# Side-chain changes in a minibinder against a Treponema Hpt domain protein

The target was the Hpt domain-containing protein from Treponema sp.

Target sequence: MSYYKKAEWIRPSFNSKFTGNENMETFNRTLALEMVGDEAELLQELERSFVYDKIFDIKTLENLEATDKLEAAAYVHSFKGAARQIAAEKAAFSGQKLEDVLRGKAQGDLKELNSEFSSMLSEAIEIIRKDIE

Starting binder: MSVRDLVSEEDVERFVREFDGDAQRFFAKIGEFVEEHRSQLDAELFAELYRLLEEAVEEAERRRQ

The two are predicted to dock like this:
Amino acid sequence: MSYYKKAEWIRPSFNSKFTGNENMETFNRTLALEMVGDEAELLQELERSFVYDKIFDIKTLENLEATDKLEAAAYVHSFKGAARQIAAEKAAFSGQKLEDVLRGKAQGDLKELNSEFSSMLSEAIEIIRKDIE
Amino acid sequence: MSVRDLVSEEDVERFVREFDGDAQRFFAKIGEFVEEHRSQLDAELFAELYRLLEEAVEEAERRRQ
């Protein structure tokens, strides 16, 4: 078995496929808390912002894709970044795949990728909402 | 206030120079910045800090390819 010692995840960047392997979590709270220096109040502020302040709209994305794929990529990038900052790992990975296709770096079905990203964001929001209480 | 009031360009350059490809070290370094500036950080400033450091590391990695 090839050991994932995190070296490859670290080196290629935080956008690499290493962070998107089969150990991804919908919401990695332990990592999220570590990234904010164990400051639970700051984590809660980020959770509230992710759940309540930043609303993904798949129709907006679809319209951008039809008119300007780079603007669509920027839209996706913003939500992917928010997911990564809160350690919503599945959503961040799905967003990276979608962004890569929109920027011409990979091939993929936009309809399937849009739906996947929307679904992963919704799942993260549900779990994170419960953490906010 | 902006993240540049909390983090100098020298801080960013040192962060990138000391990044050794270890994700735990990256997260620990971010956590250290947060601990040093907790009274001054809100969610928006944290997001700016995270984005600044992540982009700097990604840029350095791109130059290695």
């Amino acid at each position: 078995m090839s050991y994932y010692k995190k070296a490859e995840w670290i080196r290629p960047s935080f956008n690499s496929k290493f962070t998107g392997n089969e150990n991804m979590e919908t919401f990695n709270r332990t990592l999220a808390l570590e990234m904010v220096g164990d400051e639970a109040e700051l984590l809660q502020e980020l959770e509230r912002s992710f759940v309540y302040d930043k609303i993904f709209d798949i129709k907006t994305l679809e319209n951008l894709e039809a008119t300007d794929k780079l603007e669509a990529a920027a839209y996706v990038h913003s939500f992917k970044g928010a997911a990564r900052q809160i350690a919503a790992e599945k959503a961040a990975f799905s967003g990276q795949k979608l962004e890569d296709v929109l920027r011409g770096k990979a091939q993929g079905d936009l309809k399937e990728l849009n739906s996947e990203f929307s679904s992963m964001l919704s799942e993260a929001i549900e779990i994170i909402r419960k953490d906010i209480e | 206030m902006s993240v540049r009031d909390l983090v100098s360009e020298e801080d960013v350059e040192r962060f990138v120079r000391e990044f050794d490809g270890d994700a735990q070290r990256f997260f620990a370094k971010i956590g250290e910045f947060v601990e040093e500036h907790r009274s001054q950080l809100d969610a928006e400033l944290f997001a700016e800090l995270y984005r600044l450091l992540e982009e700097a590391v990604e840029e350095a990695e791109r130059r290695r390819q």

Every structure and every change in binding described here was predicted by computation, and none was measured.

## Around the target's R11 and F14

The first round changed F to V at position 19, in the binder's first helix. This variant was predicted to bind far better than the starting design. F19 had rested against the target's F14, whereas V19 made no lasting contact. The binder shifted, its D20 forming a salt bridge with the target's R11 and its I30 reaching the target's M35, although its R64 also came near the like-charged R11. Removing the bulky ring probably allowed a better overall fit. This variant became the reference, the best design so far, on which further changes were made and judged.

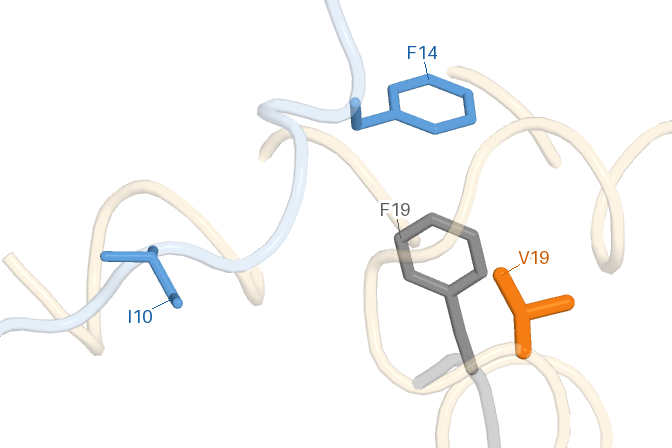
F to V at position 19, with the old side chain gray, the new one orange, and the target's I10 and F14 blue. These views use one predicted model apiece and draw its polar contacts as dashes; the description keeps to bonds found in a majority of the models.

Next came E to Q at position 58, in the third helix. Computed affinity was on par with the reference, which stayed in place. E58 had touched the target's F14 and formed a salt bridge with its R84, while the neutral glutamine only brushed these and the target's W9. The bridge from the binder's D20 to R11 also disappeared, so neither charge pair looked essential.

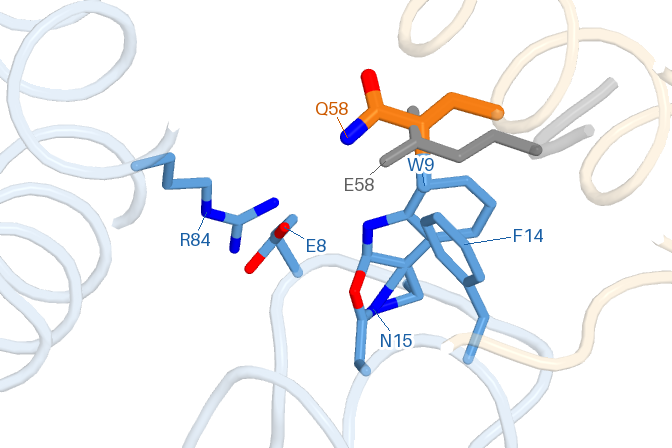
E to Q at position 58, near the target's W9, F14, N15 and R84.

The following round put D to P at position 20, in the loop after the first helix. Modelled binding strength was far lower than for the reference. D20 had held the target's R11 through a backbone hydrogen bond and a salt bridge. Proline kept neither, and the binder's I30 came off the target's M35. Since the bridge had just been lost without penalty, the likelier cause was proline's restricted backbone disturbing the loop and the packing beyond it.

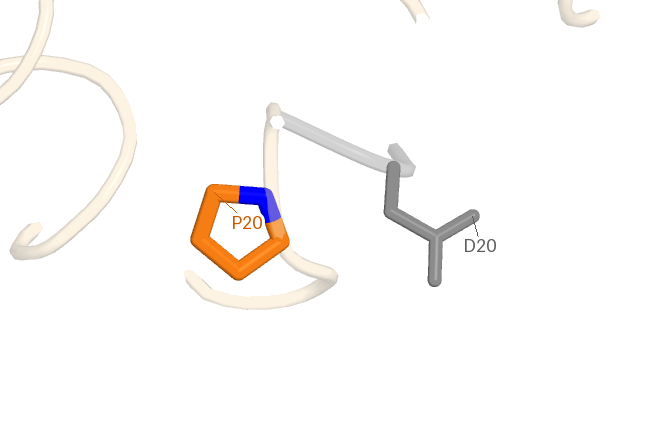
D to P at position 20, with the old binder laid onto the new pose and no target residue close enough to draw.

## Along the target's M35, V36 and L42

With D to V at position 42, in the loop before the third helix, predicted affinity fell steeply. D42 had only grazed the target's L42 and E45, and the variant could not be placed on the target with confidence, so the contacts did not explain the loss. An aspartate just ahead of a helix often caps it by accepting backbone hydrogen bonds, a job valine's side chain cannot do.

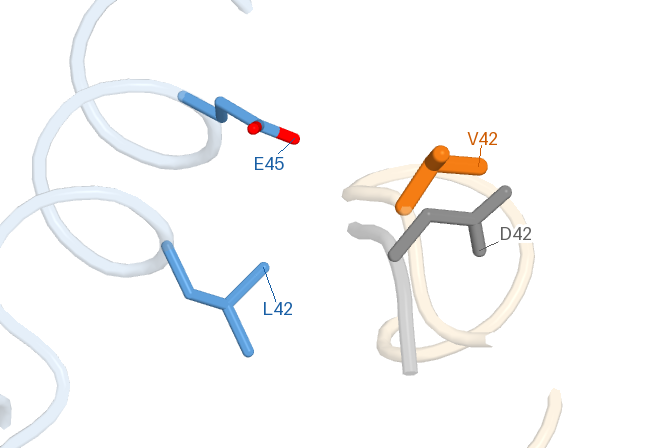
D to V at position 42, beside the target's L42 and E45.

The variant with F to I at position 46, in the third helix, was expected to associate far less readily than the reference. F46 had covered a hydrophobic patch made of the target's M35, V36, L42 and L46. With isoleucine, no reliable binding arrangement emerged. The shorter, branched side chain presumably could not span the surface that the ring had.

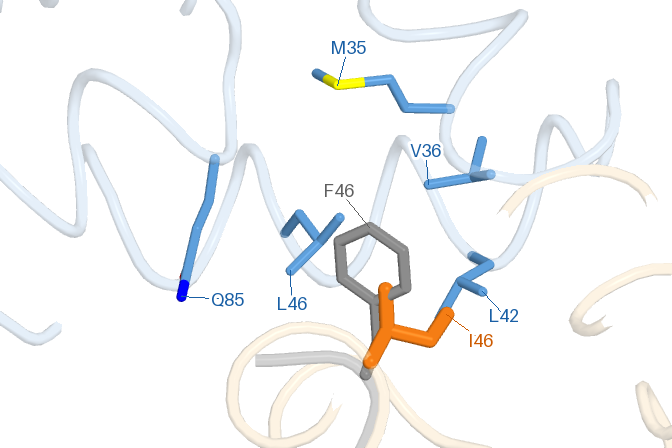
F to I at position 46, laid onto the earlier design's pose among the target's M35, V36, L42 and L46.

Changing I to L at position 30, in the second helix, was predicted to strengthen binding greatly. Both residues lay against the target's M35, but the binder repositioned, giving up the salt bridge from its D20 to the target's R11 and a backbone hydrogen bond from its A47 to the target's Q85. The contacts alone did not account for the gain. Leucine branches farther from the backbone and favors helices more, which may have improved the fit against methionine. The reference now carried V19 and L30.

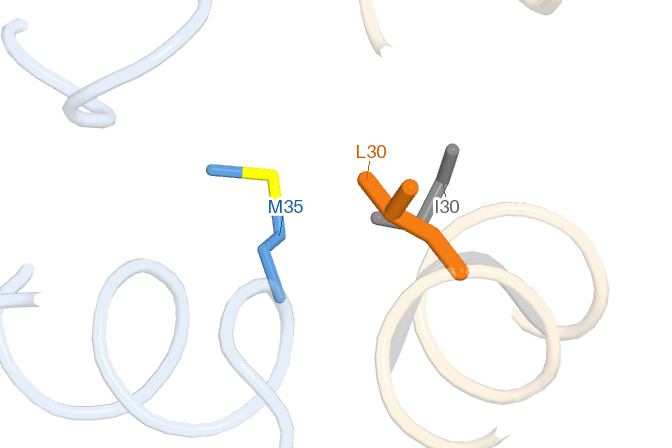
I to L at position 30, next to the target's M35.

One residue along came G to V at position 31, and this variant was modelled as binding far worse. Glycine had sat just within reach of the target's E34, M35 and G37. Valine pressed against E34 and the binder moved, suggesting that the helix passed too close to the target here to accommodate a branched side chain.

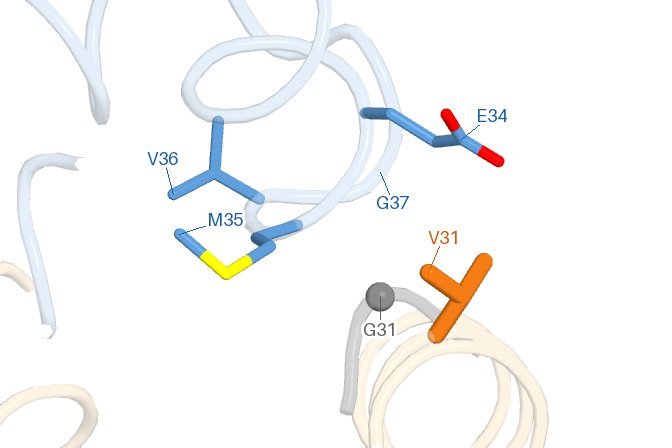
G to V at position 31, facing the target's E34, M35, V36 and G37.

For A to S at position 43, at the start of the third helix, computed affinity matched the reference, and the change was not kept. Like alanine, serine made a backbone hydrogen bond to the target's E45 and nestled against E45 and L46. A shift brought the binder's A23 onto the target's K17 and its E58 onto the target's F14, without evident benefit. Either small residue seemed to serve.

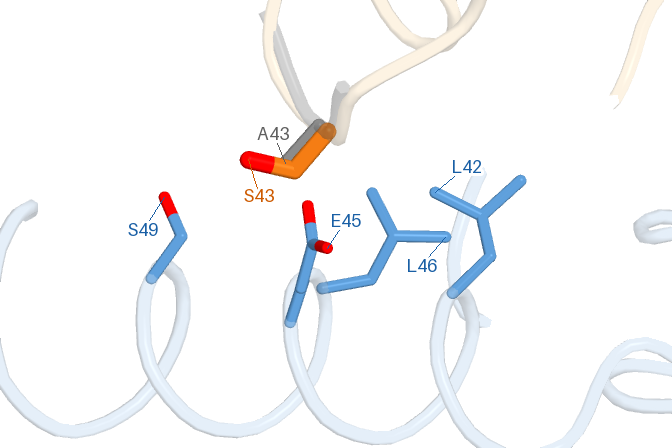
A to S at position 43, with the target's L42, E45, L46 and S49.

## Beside the target's V36, G37 and D38

The next round made the change V to T at position 34, in the second helix. Predicted binding strength was lower than for the reference. Threonine kept valine's contact with the target's V36 and added a hydrogen bond to the backbone of its M35. Elsewhere, the binder's G21 and E58 gained contacts with the target's F14, and its Y50 with M35. These additions did not explain a decline, but burying a hydroxyl in place of a methyl may have cost more in lost hydration than the hydrogen bond returned.

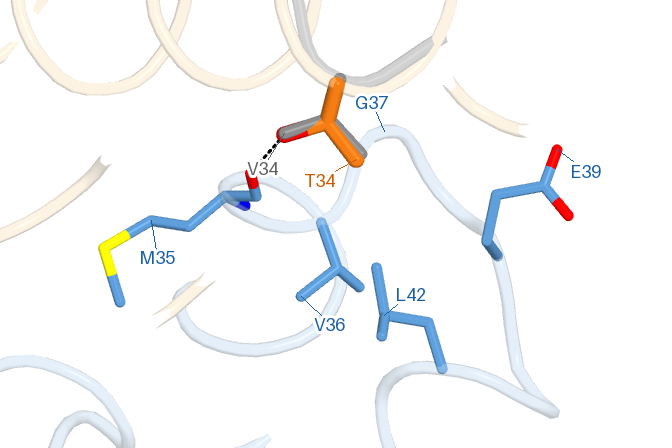
V to T at position 34, near the target's M35, V36 and G37.

Reversing a charge, E to K at position 35, increased the binder's predicted affinity. Both side chains lay against the target's G37, but glutamate had also put a negative charge near the target's D38. Lysine made no new salt bridge, so the gain most plausibly came from relieving that repulsion. K35 joined V19 and L30 in the reference.

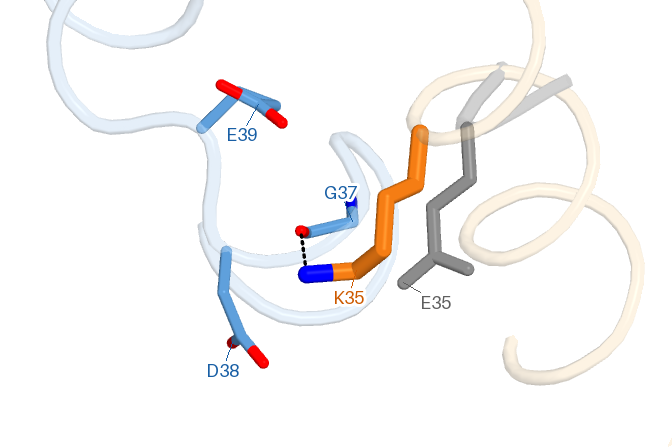
E to K at position 35, alongside the target's G37, D38 and E39.

## Across the face from the target's F14 to L42

The variant with V to M at position 57, in the third helix, was expected to associate about as readily as the reference, and valine stayed. Methionine leaned on the target's F14 just as valine had, and the binder's A23 picked up a contact with the target's K17. The extra length apparently found little more to bury.

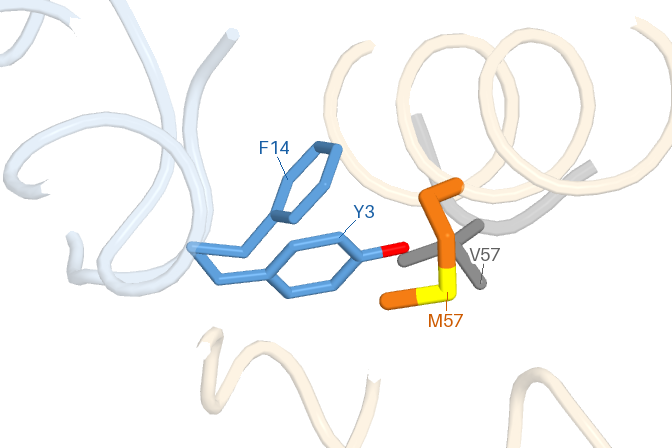
V to M at position 57, with the target's Y3 and F14.

Changing F to L at position 46 was predicted to weaken binding severely. In this reference F46 contacted the target's M35, V36 and L46. Leucine held V36 and touched the target's L42 but lost M35 and L46, and the salt bridge from the binder's R38 to the target's E45 went too. Together with the isoleucine result, this suggested that the patch needed the breadth of a ring as well as hydrophobicity.

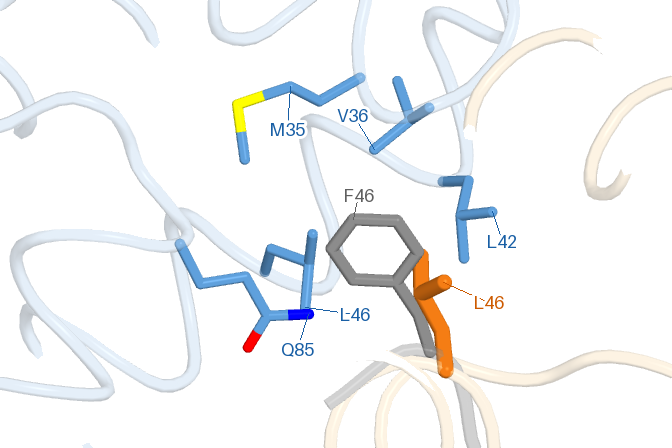
F to L at position 46, among the target's M35, V36, L42 and L46.

Then came F to N at position 27, in the second helix. The variant was modelled as binding about the same and was not carried forward. Asparagine still met the target's L31 and M35, as phenylalanine had. That a small polar residue could stand in implied that this ring contributed much less than the one at position 46.

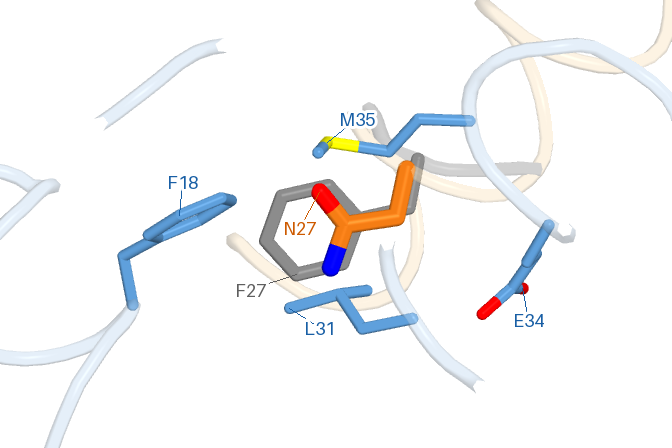
F to N at position 27, near the target's F18, L31, E34 and M35.

With D to F at position 42, computed affinity dropped far below the reference. Aspartate's contacts with the target's L42 and E45 had again been marginal, and again the variant had no dependable placement. Two quite differently shaped hydrophobic residues had now fared alike, consistent with a structural role for aspartate within the binder, though not proof of one.

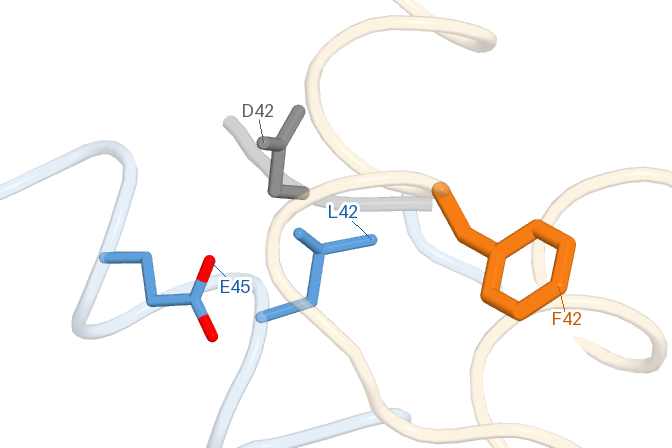
D to F at position 42, laid onto the earlier design's pose beside the target's L42 and E45.

## Around the target's F18, R84 and Q85

The next round tried Y to F at position 50, in the third helix. Predicted binding strength was level with the reference, which kept its tyrosine. Both rings lay against the target's R84 and Q85, so the hydroxyl appeared dispensable.

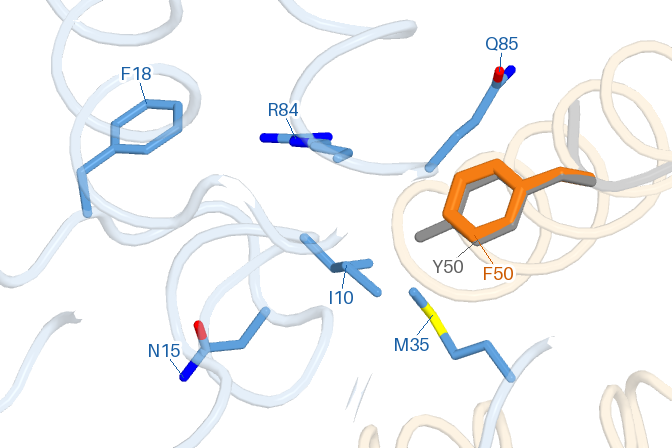
Y to F at position 50, with the target's F18, M35, R84 and Q85.

Enlarging that ring, Y to W at position 50, did not appreciably alter predicted affinity, and the reference stood. Tryptophan retained the target's R84 and Q85 and also reached its M35. However, the binder's L30 lost M35, its A23 left the target's F14, and its E58 lost the salt bridge to R84. The gain and the losses may simply have cancelled.

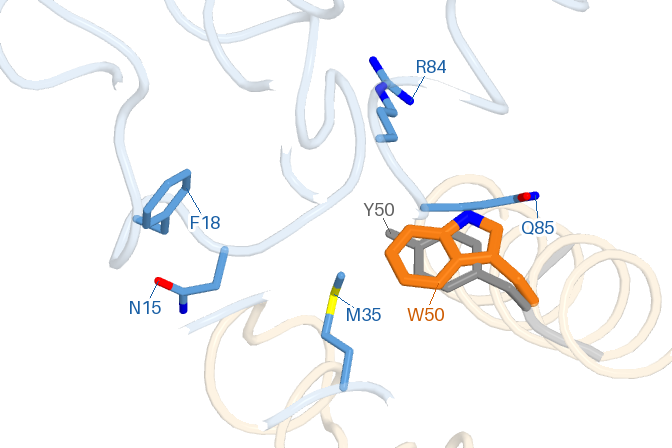
Y to W at position 50, near the target's M35, R84 and Q85.

The variant with F to R at position 27 was expected to associate as readily as the reference, and was not adopted. Arginine preserved the ring's contacts with the target's L31 and M35, reached its F18 and formed a salt bridge with its E34, while the binder's A23 came off the target's F14. Charge pairs exposed to water often yield little net energy, which could have been the case here.

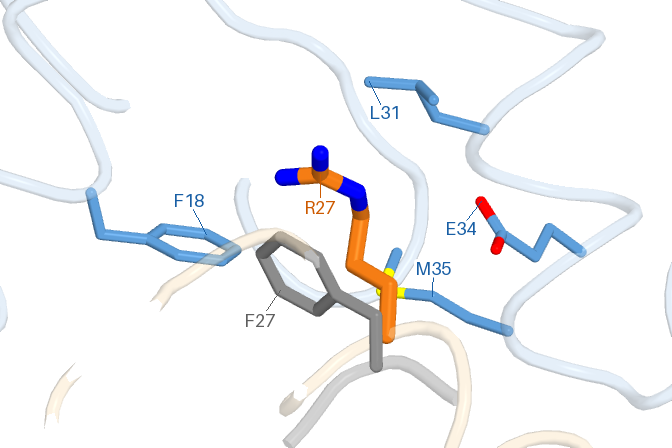
F to R at position 27, facing the target's F18, L31, E34 and M35.

Changing E to Y at position 58 was predicted to leave binding essentially unchanged, and glutamate stayed. Tyrosine replaced the salt bridge to the target's R84 with a hydrogen bond and settled against the target's A7 and W9. The binder shifted, however, and its A23, F26 and V57 all lost the target's F14. It seemed to have traded one patch for another.

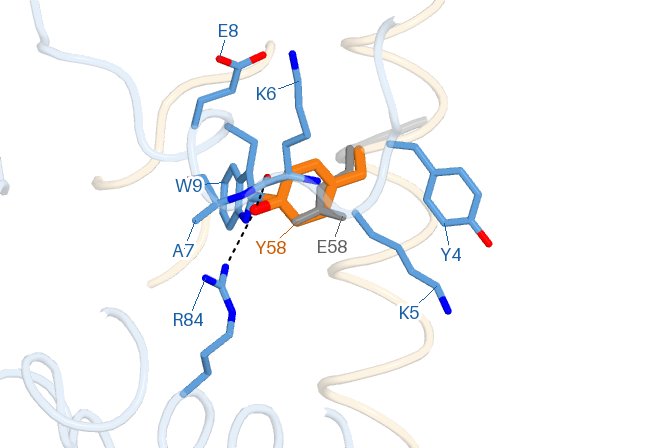
E to Y at position 58, with the target's A7, W9 and R84.

## The interface as a whole

The best design overall combined F to V at position 19, I to L at position 30 and E to K at position 35. It was predicted to bind far better than the start, with a confidently modelled interface.

Final binder: MSVRDLVSEEDVERFVREVDGDAQRFFAKLGEFVKEHRSQLDAELFAELYRLLEEAVEEAERRRQ

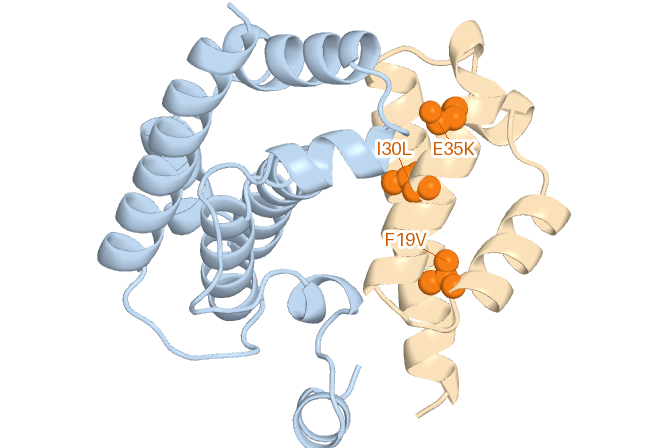
The whole final complex, with the target pale blue, the binder pale orange, and the side chains that differ from the start as orange spheres.

The predictions favored a binder whose second and third helices laid well-fitted hydrophobic side chains on the target's M35, V36 and L46. That meant phenylalanine at binder position 46, leucine at 30 and valine at 34, with glycine at 31 apparently allowing a close approach. The binder's A23, F26, E54 and V57 gathered around the target's F14, while position 19 did better with a valine that stayed clear of it.

Around this core, the favored design matched the target's charges. Its K35 removed a clash with the target's D38, its R38 paired with the target's E39 and E45, its E54 and E58 with the target's R84, and its E61 with the target's R11. Of these, only position 35 was shown to matter. Binder position 50 accepted each aromatic ring tried, 43 either small residue and 57 either hydrophobic one, while 27 and 58 tolerated quite different chemistries.

The predictions argued against an aliphatic residue at binder position 46, added bulk at 31, a hydroxyl at 34, a negative charge at 35, proline at 20 and a hydrophobic replacement for the aspartate at 42. They rewarded a close fit and the relief of repulsion more consistently than they rewarded extra contacts.